# Side-chain changes in a minibinder against an Ilyomonas limi sorting domain protein

An arginine on a loop, flanked by a lysine and a pair of strand leucines, marked the site studied on the target, the T9SS type A sorting domain-containing protein of Ilyomonas limi.

Target sequence: MSWRYVKPDSVSVTQVPASKLTAPLSYSNNTFSIYPNPATAVLHIQNSGKATFILTDQSGKRLLTKTIEGNGDLNVANVPAGAYYITNATTKTTQKIVITK

Starting 78-residue minibinder: SSSDDDAAKKFTKSANKKSKKLAKDIKKSKKKLSKDERLDRKNAFIDKVIEEAQKAGVEDAADKISDAINDRLFDAIS

Predicted starting complex, target first:
């Protein structure tokens, strides 16, 4: 009885084709930073290159979409307080963000 | 000027007009549609803007106007 319960939050453990994640495991620069967290009205995104960012709620509903080249901002003033996810659609990386009022 | 610049200006004007019309329609639909359904309409519009910008080769214009369109439509949903 061998393997037991595997921790489920491993969406990032989904095997990608070897031509992609295996090579970038040396960590290129496709990641992004967001601040502040928690945020109130504006998320500042630090990114290199061009990418589309998507803000989703916990049910997966898309709230905002913005394409940013380099550093940019995402206006969240109209987004209700709560926990959200922001995804770089190019790199398929996701970070959790909290919005407060 | 070049055809790329003209296409970007034309795209921006058209997208801006369409987003204002949609914002009005979304405000009027509050009695019939849930907030989620109104958000689906915004998301469908944004997807179409991105698709049209790709077809016309004016992705940079779509990027520049995206904040205004998102704010306008999100405000109309609220």

In the starting model, binder helix 2 lay against target Lys61, Arg62 and Leu63, while helix 3 ran along Leu63 to Thr67 and reached Lys50, Asn75, Asn78 and Val79. Each mutant was made from and compared with the best design so far, called the reference. All structures and all gains or losses in binding came from computation, and none was checked by experiment.

## 1. Asparagine 43 to aspartate

Changing asparagine 43 to aspartate in helix 2 weakened predicted binding. Asn43 had rested against target Arg62 and formed hydrogen bonds with it involving the backbone. Although a carboxylate can pair with arginine, the mutant had no reliable placement on the target, suggesting that the neutral amide suited this spot better.

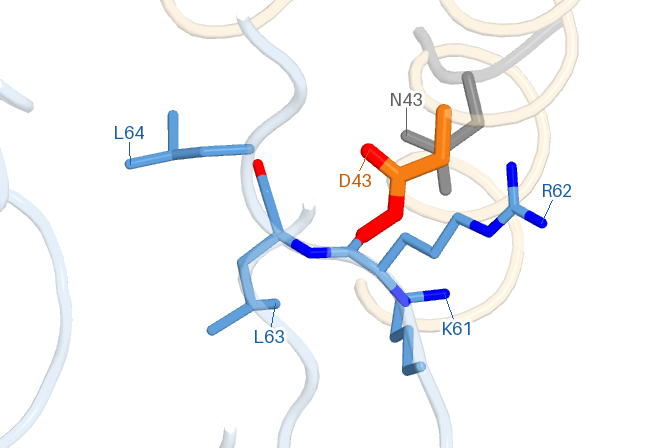
Asparagine 43 to aspartate, with the old side chain gray, the new one orange and target Lys61 to Leu64 blue. The close-ups each come from a single predicted structure, whose polar contacts are dashed; a bond that most other predictions lack is treated as absent in the text.

## 2. Changes at positions 39, 42 and 70

Leucine 39 to tryptophan, lysine 42 to methionine and asparagine 70 to leucine together gave a poorer predicted binder. In helix 2, Leu39 had touched target Lys61 and Leu63, and Lys42 had hydrogen-bonded to the Leu63 backbone. In helix 3, Asn70 had bonded to the target Thr65 backbone. No clear binding mode emerged, perhaps because methionine and leucine side chains cannot supply such bonds.

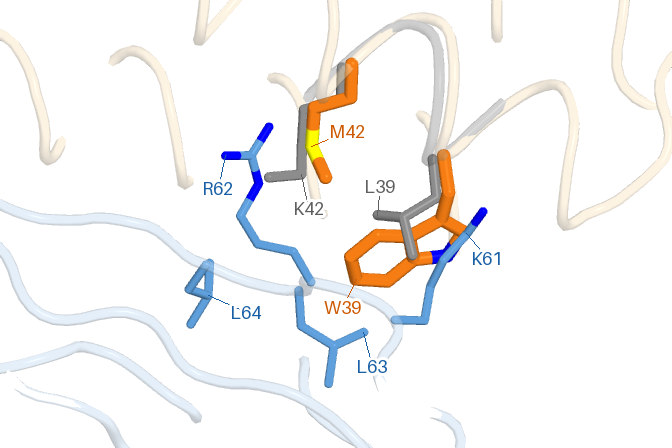
Leucine 39 to tryptophan and lysine 42 to methionine, overlaid on the reference pose beside target Lys61 to Leu64.

## 3. Aspartate 40 to serine

Aspartate 40 to serine in helix 2 was predicted to destabilize the complex. Asp40 had formed a salt bridge with target Lys61. Short, neutral serine cannot replace that charge pairing, which may explain why the mutant's position was uncertain.

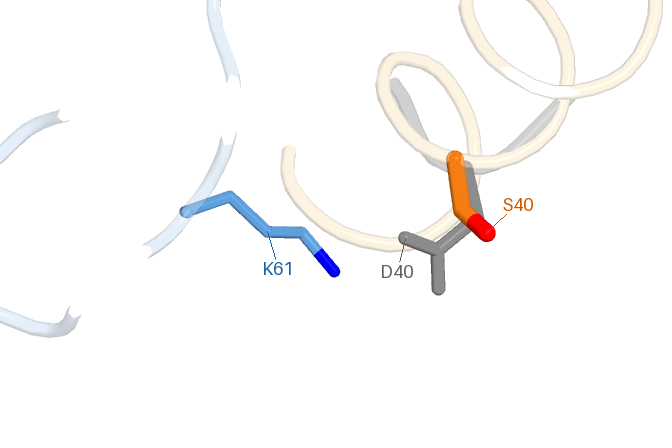
Aspartate 40 to serine, overlaid on the reference pose beside target Lys61.

## 4. Aspartate 71 to glutamine

With aspartate 71 changed to glutamine in helix 3, predicted binding was much stronger. Gln71 stayed against target Asn75 but lost the aspartate's hydrogen bond to it. Binder Asp67 traded its salt bridge with target Lys66 for a bond to the Thr67 backbone, and binder Asn43 and Asn70 each lost a backbone hydrogen bond. These contacts did not readily explain the gain. Gln71 was carried forward.

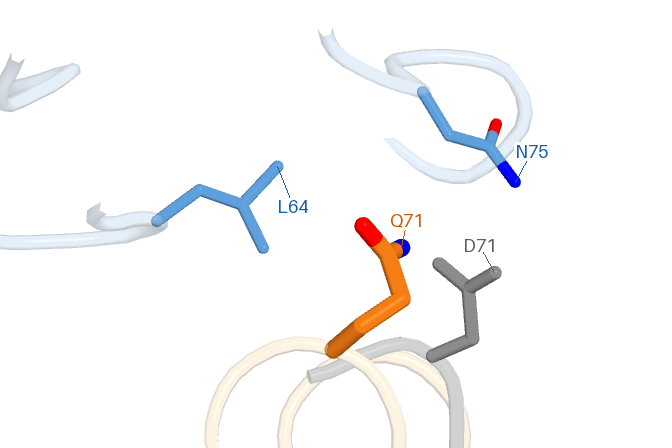
Aspartate 71 to glutamine, with target Leu64 and Asn75.

## 5. Changes at positions 42, 71 and 75

Lysine 42 to glycine, glutamine 71 to histidine and aspartate 75 to asparagine produced a far poorer predicted binder. The original residues had contacted the target's Leu63 backbone, Asn75 and Asn78, respectively, and the mutant could not be placed reliably. Glycine may also have loosened helix 2, but no single change could be blamed.

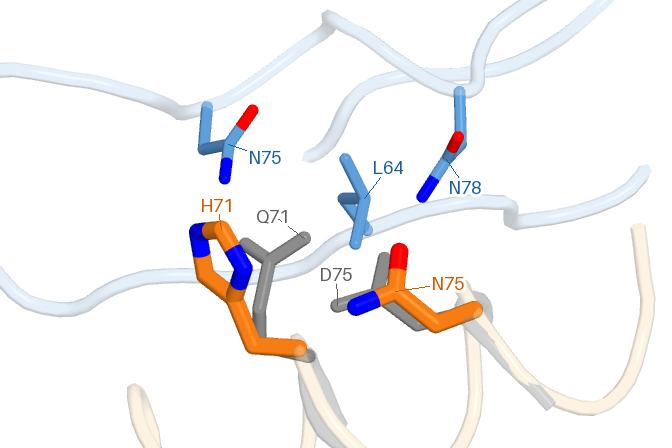
Glutamine 71 to histidine and aspartate 75 to asparagine, overlaid on the reference pose with target Leu64, Asn75 and Asn78.

## 6. Alanine 53 to glycine

Alanine 53 to glycine in helix 2 was predicted to stabilize the complex. Neither residue made a persistent contact with the target, so the interface offered no explanation. This mutant, carrying Gly53 and Gln71, became the reference.

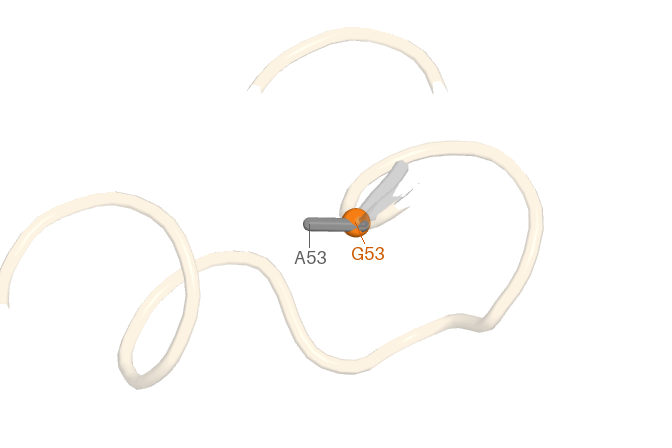
Alanine 53 to glycine, with the earlier binder overlaid on the new pose and no target residue near enough to draw.

## 7. Changes at positions 35, 45 and 74

After lysine 35 to isoleucine, phenylalanine 45 to methionine and phenylalanine 74 to tyrosine, predicted binding was much weaker. In helix 2, Lys35 had only grazed target Pro80, and Phe45 had made no lasting contact. Phe74 in helix 3 had nestled among target Leu63, Leu64, Asn78 and Val79. The mutant lacked a well-defined pose, possibly because a hydroxyl fitted this largely nonpolar patch badly or because the binder's own packing suffered.

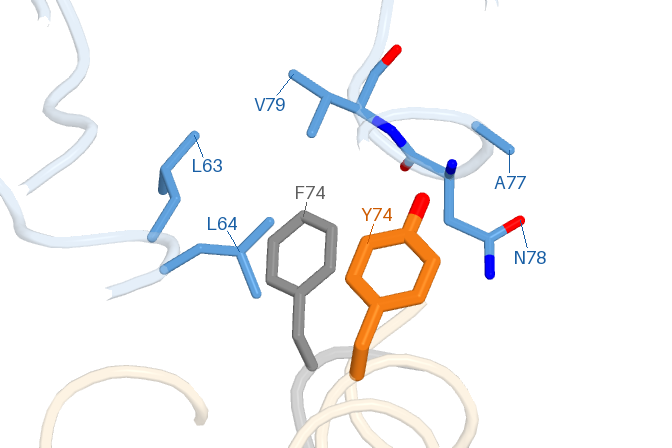
Phenylalanine 74 to tyrosine, overlaid on the reference pose with target Leu63, Leu64, Asn78 and Val79.

## 8. Changes at positions 43, 74 and 75

Combining asparagine 43 to aspartate, phenylalanine 74 to leucine and aspartate 75 to glutamate was predicted to destabilize the complex greatly. The replaced residues had engaged the target's Arg62 backbone, leucine pair and Asn78, respectively. No dependable arrangement was found. Asp43 had already been unfavorable alone, but its share here could not be separated.

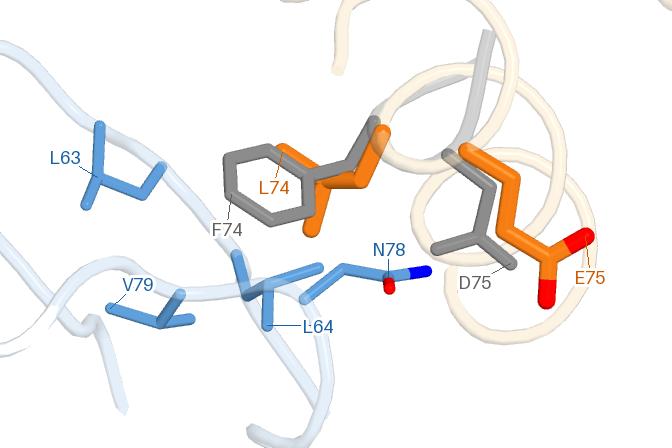
Phenylalanine 74 to leucine and aspartate 75 to glutamate, overlaid on the reference pose with target Leu63, Leu64, Asn78 and Val79.

## 9. Asparagine 70 to glutamine

Asparagine 70 to glutamine in helix 3 gave a much poorer predicted binder. Asn70 had touched target Leu64 and hydrogen-bonded to Thr65. Gln70 left Leu64 for Thr65, adding a bond to its backbone, and the binder shifted. Binder Asn43 gained a hydrogen bond to target Arg62, binder Asp67 swapped its Thr67 backbone bond for a Lys66 salt bridge, and binder Asp60 lost its bridge to target Lys50. The rearrangement apparently cost more than the new bonds returned.

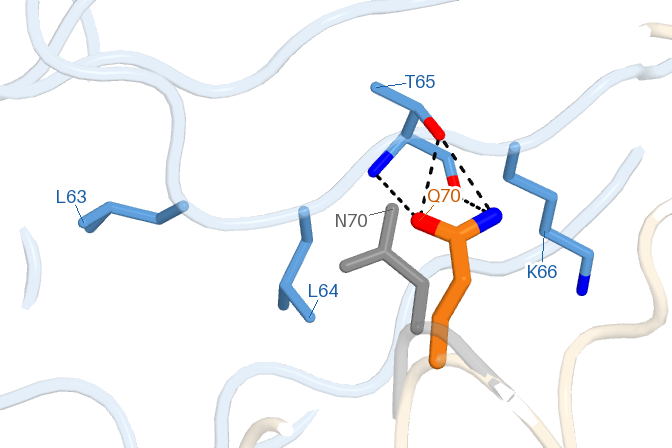
Asparagine 70 to glutamine, with target Leu63 to Lys66.

## 10. Aspartate 36 to methionine

Changing aspartate 36 to methionine in helix 2 sharply weakened predicted binding. Asp36 had lain against target Lys61 without forming a salt bridge. The mutant had no settled position, an effect that this modest contact did not explain.

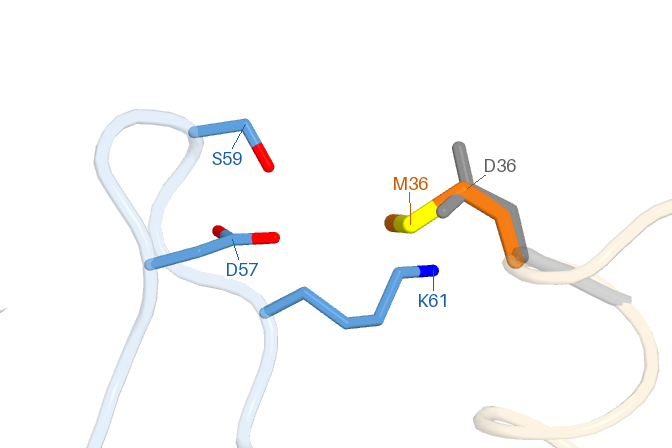
Aspartate 36 to methionine, overlaid on the reference pose with target Asp57, Ser59 and Lys61.

## 11. Changes at positions 39, 42 and 60

The mutant with leucine 39 to methionine, lysine 42 to valine and aspartate 60 to glutamine was a far poorer predicted binder. Leu39 had leaned on target Lys61 and Leu63, Lys42 had bonded to the Leu63 backbone, and Asp60 in helix 3 had paired with target Lys50. Docking became uncertain, plausibly because a hydrogen-bond donor and a charge were removed together.

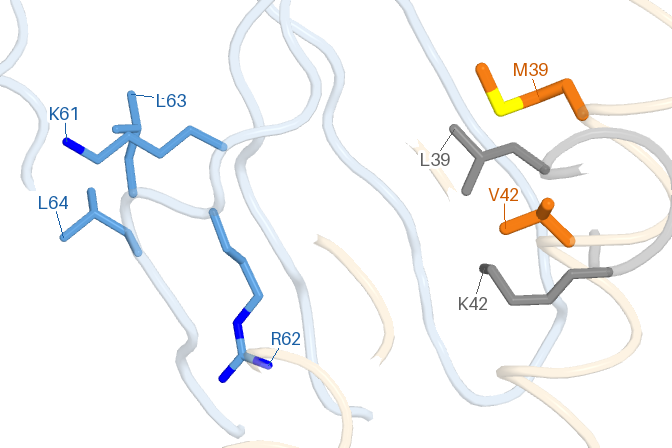
Leucine 39 to methionine and lysine 42 to valine, with target Lys61 to Leu64.

## 12. Asparagine 43 to aspartate with Gly53 and Gln71

On the updated reference, asparagine 43 to aspartate was again predicted to destabilize the complex. Asp43 remained against target Arg62 and formed a salt bridge with it, but the hydrogen bond to its backbone disappeared. An amide can donate to a backbone carbonyl and a carboxylate cannot, so that bond seemed to matter more than the added charge pair.

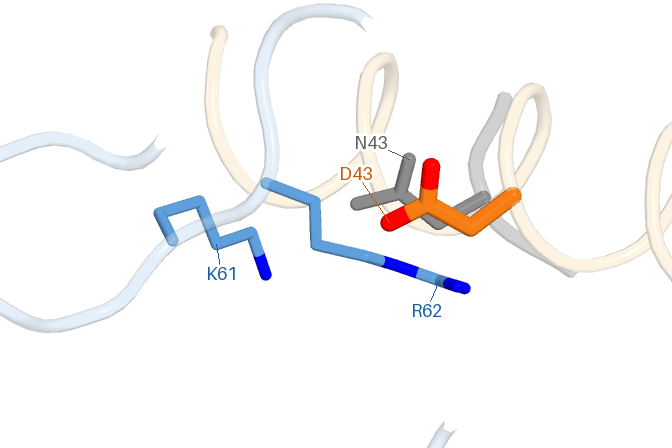
Asparagine 43 to aspartate, with target Lys61 and Arg62.

## 13. Changes at positions 42, 43 and 78

Lysine 42 to tryptophan, asparagine 43 to phenylalanine and serine 78 to threonine left predicted binding much weaker. Lys42 and Asn43 had bonded to the target backbone at Leu63 and Arg62, whereas the terminal Ser78 had only brushed target Asn78. No credible pose resulted, and bulky rings were probably ill suited to this stretch of polar backbone.

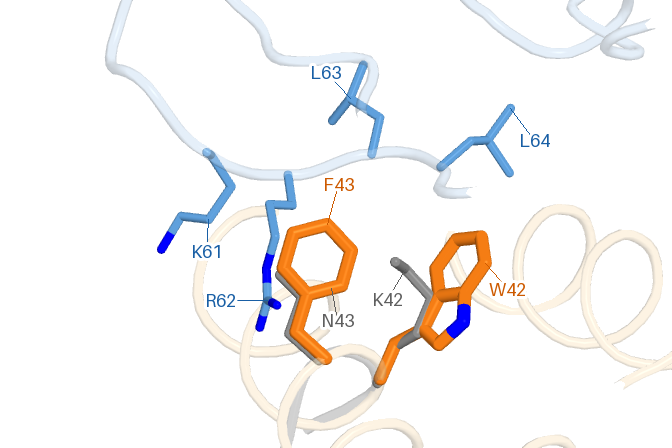
Lysine 42 to tryptophan and asparagine 43 to phenylalanine, overlaid on the reference pose with target Lys61 to Leu64.

## 14. Aspartate 40 to tyrosine

Aspartate 40 to tyrosine was predicted to destabilize the complex severely. The change removed the salt-bridge partner of target Lys61 and left the binding mode unresolved. Since small serine and large tyrosine both fared worse, the negative charge was the likely requirement.

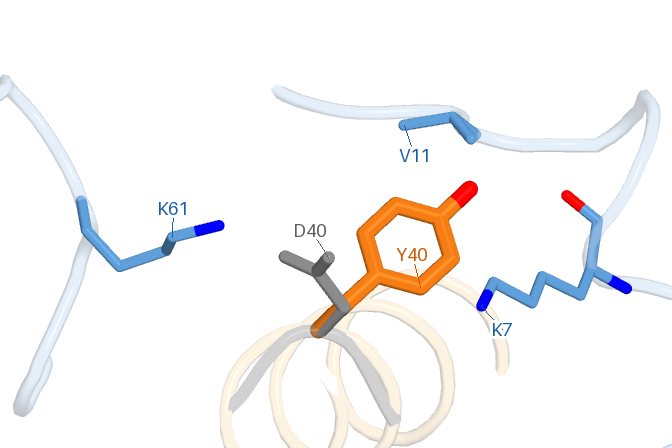
Aspartate 40 to tyrosine, overlaid on the reference pose with target Lys7, Val11 and Lys61.

## 15. Changes at positions 56, 70 and 74

Alanine 56 to lysine, asparagine 70 to glutamine and phenylalanine 74 to leucine together gave a far better predicted binder. Position 56 in helix 2 had no lasting target contact before or after. Gln70 kept contact with target Leu64 and bonded to the Thr65 backbone, while Leu74 touched Leu64 and Asn78 but gave up Leu63 and Val79. Binder Asn43, Asp67 and Gln71 gained polar contacts with target Arg62, Lys66 and Asn78, respectively. Binder Asp60 and Asp63 lost their bridges to target Lys50, and Asp63 also left Thr67.

Gln70 had been unfavorable alone, and Leu74 had appeared in an unfavorable combination. The smaller leucine may have made room for the longer glutamine one helical turn away, although a role for Lys56 was not excluded. All three changes entered the reference.

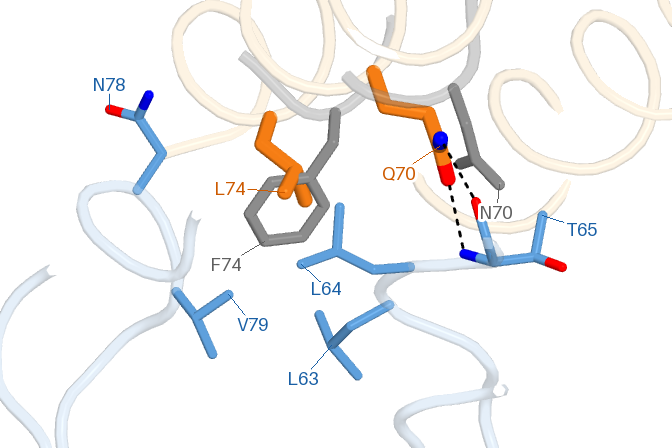
Asparagine 70 to glutamine and phenylalanine 74 to leucine, with target Leu63, Leu64, Thr65, Asn78 and Val79.

## 16. Leucine 74 to aspartate

With leucine 74 changed to aspartate, predicted binding was far weaker. Asp74 scarcely reached target Leu64 and Asn78, against which the leucine had packed, and binder Gln71 lost its hold on target Asn75. Renewed contacts from binder Asp63 to target Lys50 and Thr67 did not compensate. A short, charged side chain probably could not cover the nonpolar surface of Leu64.

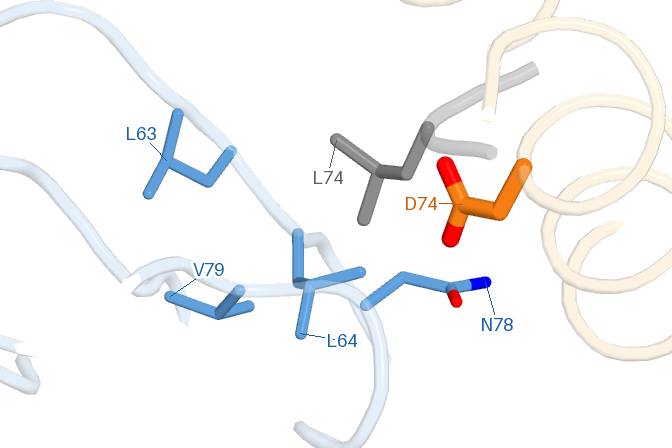
Leucine 74 to aspartate, with target Leu63, Leu64, Asn78 and Val79.

## 17. Changes at positions 35, 36 and 75

Lysine 35 to arginine, aspartate 36 to phenylalanine and aspartate 75 to glutamate were predicted to destabilize the complex greatly. Arg35 lost a glancing contact with target Pro80, and Glu75, like Asp75, only skimmed target Asn78. Phe36 still lay on target Lys61 and removed a negative charge from beside target Asp57. The contacts did not account for the loss.

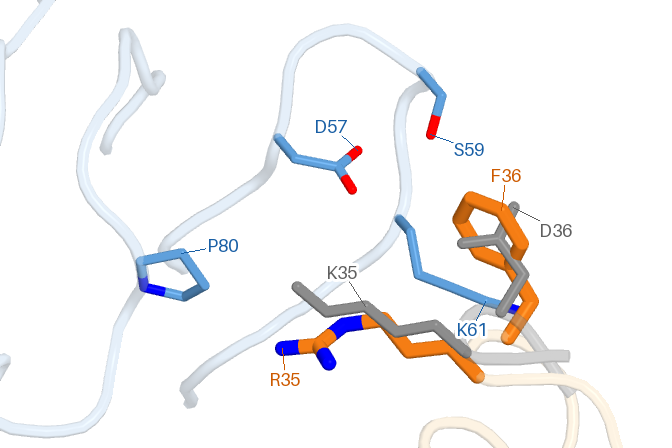
Lysine 35 to arginine and aspartate 36 to phenylalanine, with target Asp57, Ser59, Lys61 and Pro80.

## 18. Aspartate 47 to alanine

Aspartate 47 to alanine in helix 2 yielded a much poorer predicted binder. Asp47 had formed a salt bridge with target Arg62. With only a methyl group there, the binder found no convincing position, suggesting that this pair helped anchor the helix.

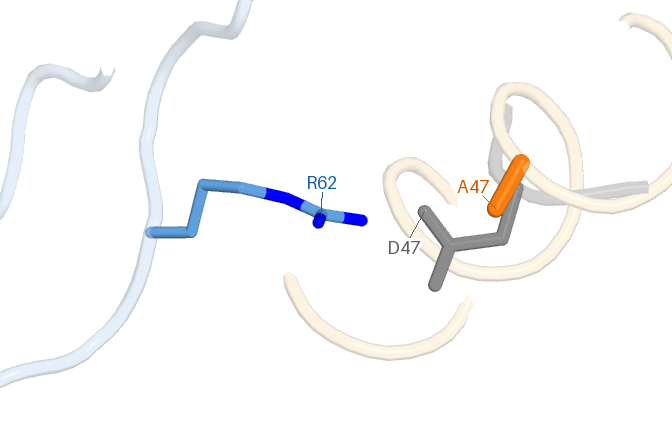
Aspartate 47 to alanine, overlaid on the reference pose with target Arg62.

## The resulting design and the target's preferences

Mutant 15 was the best design, carrying Gly53, Lys56, Gln70, Gln71 and Leu74. Its predicted binding was far stronger than that of the starting design, and its modelled interface was well defined.

Final sequence: SSSDDDAAKKFTKSANKKSKKLAKDIKKSKKKLSKDERLDRKNAFIDKVIEEGQKKGVEDAADKISDAIQQRLLDAIS

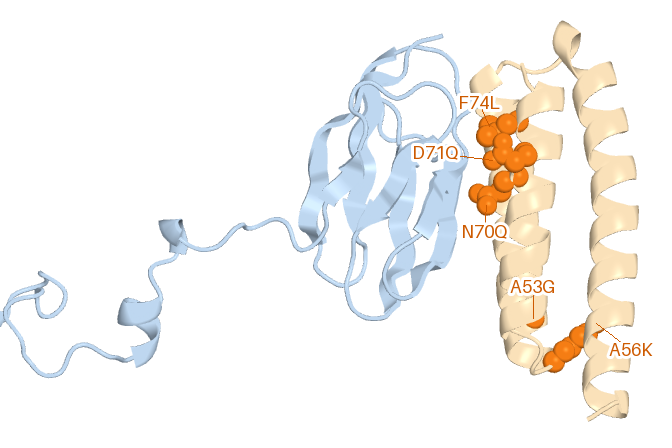
The whole final complex, with the target pale blue, the binder pale orange and side chains that differ from the start as orange spheres.

On binder helix 2, the predictions favored aspartates at 40 and 47 to pair with target Lys61 and Arg62, and the hydrogen-bond donors Lys42 and Asn43 to meet the target backbone. They also favored keeping Asp36 against target Lys61, despite the like charge nearby. Binder Leu39 touched the same lysine but was never changed alone.

On helix 3, they favored neutral amides and a compact hydrophobic residue: Gln70 at the target Thr65 backbone, Gln71 at target Asn75 and Asn78, and Leu74 on target Leu64. Gln70 was favored only in the company of Leu74 and Lys56. Binder Asp67 paired with target Lys66 in the final model, whereas bridges to target Lys50 appeared dispensable, and Gly53 helped for no evident reason.

The predictions argued against removing the acids at 36, 40 or 47, placing aspartate at 43 or 74, and combinations that replaced the backbone-binding residues with nonpolar or aromatic ones.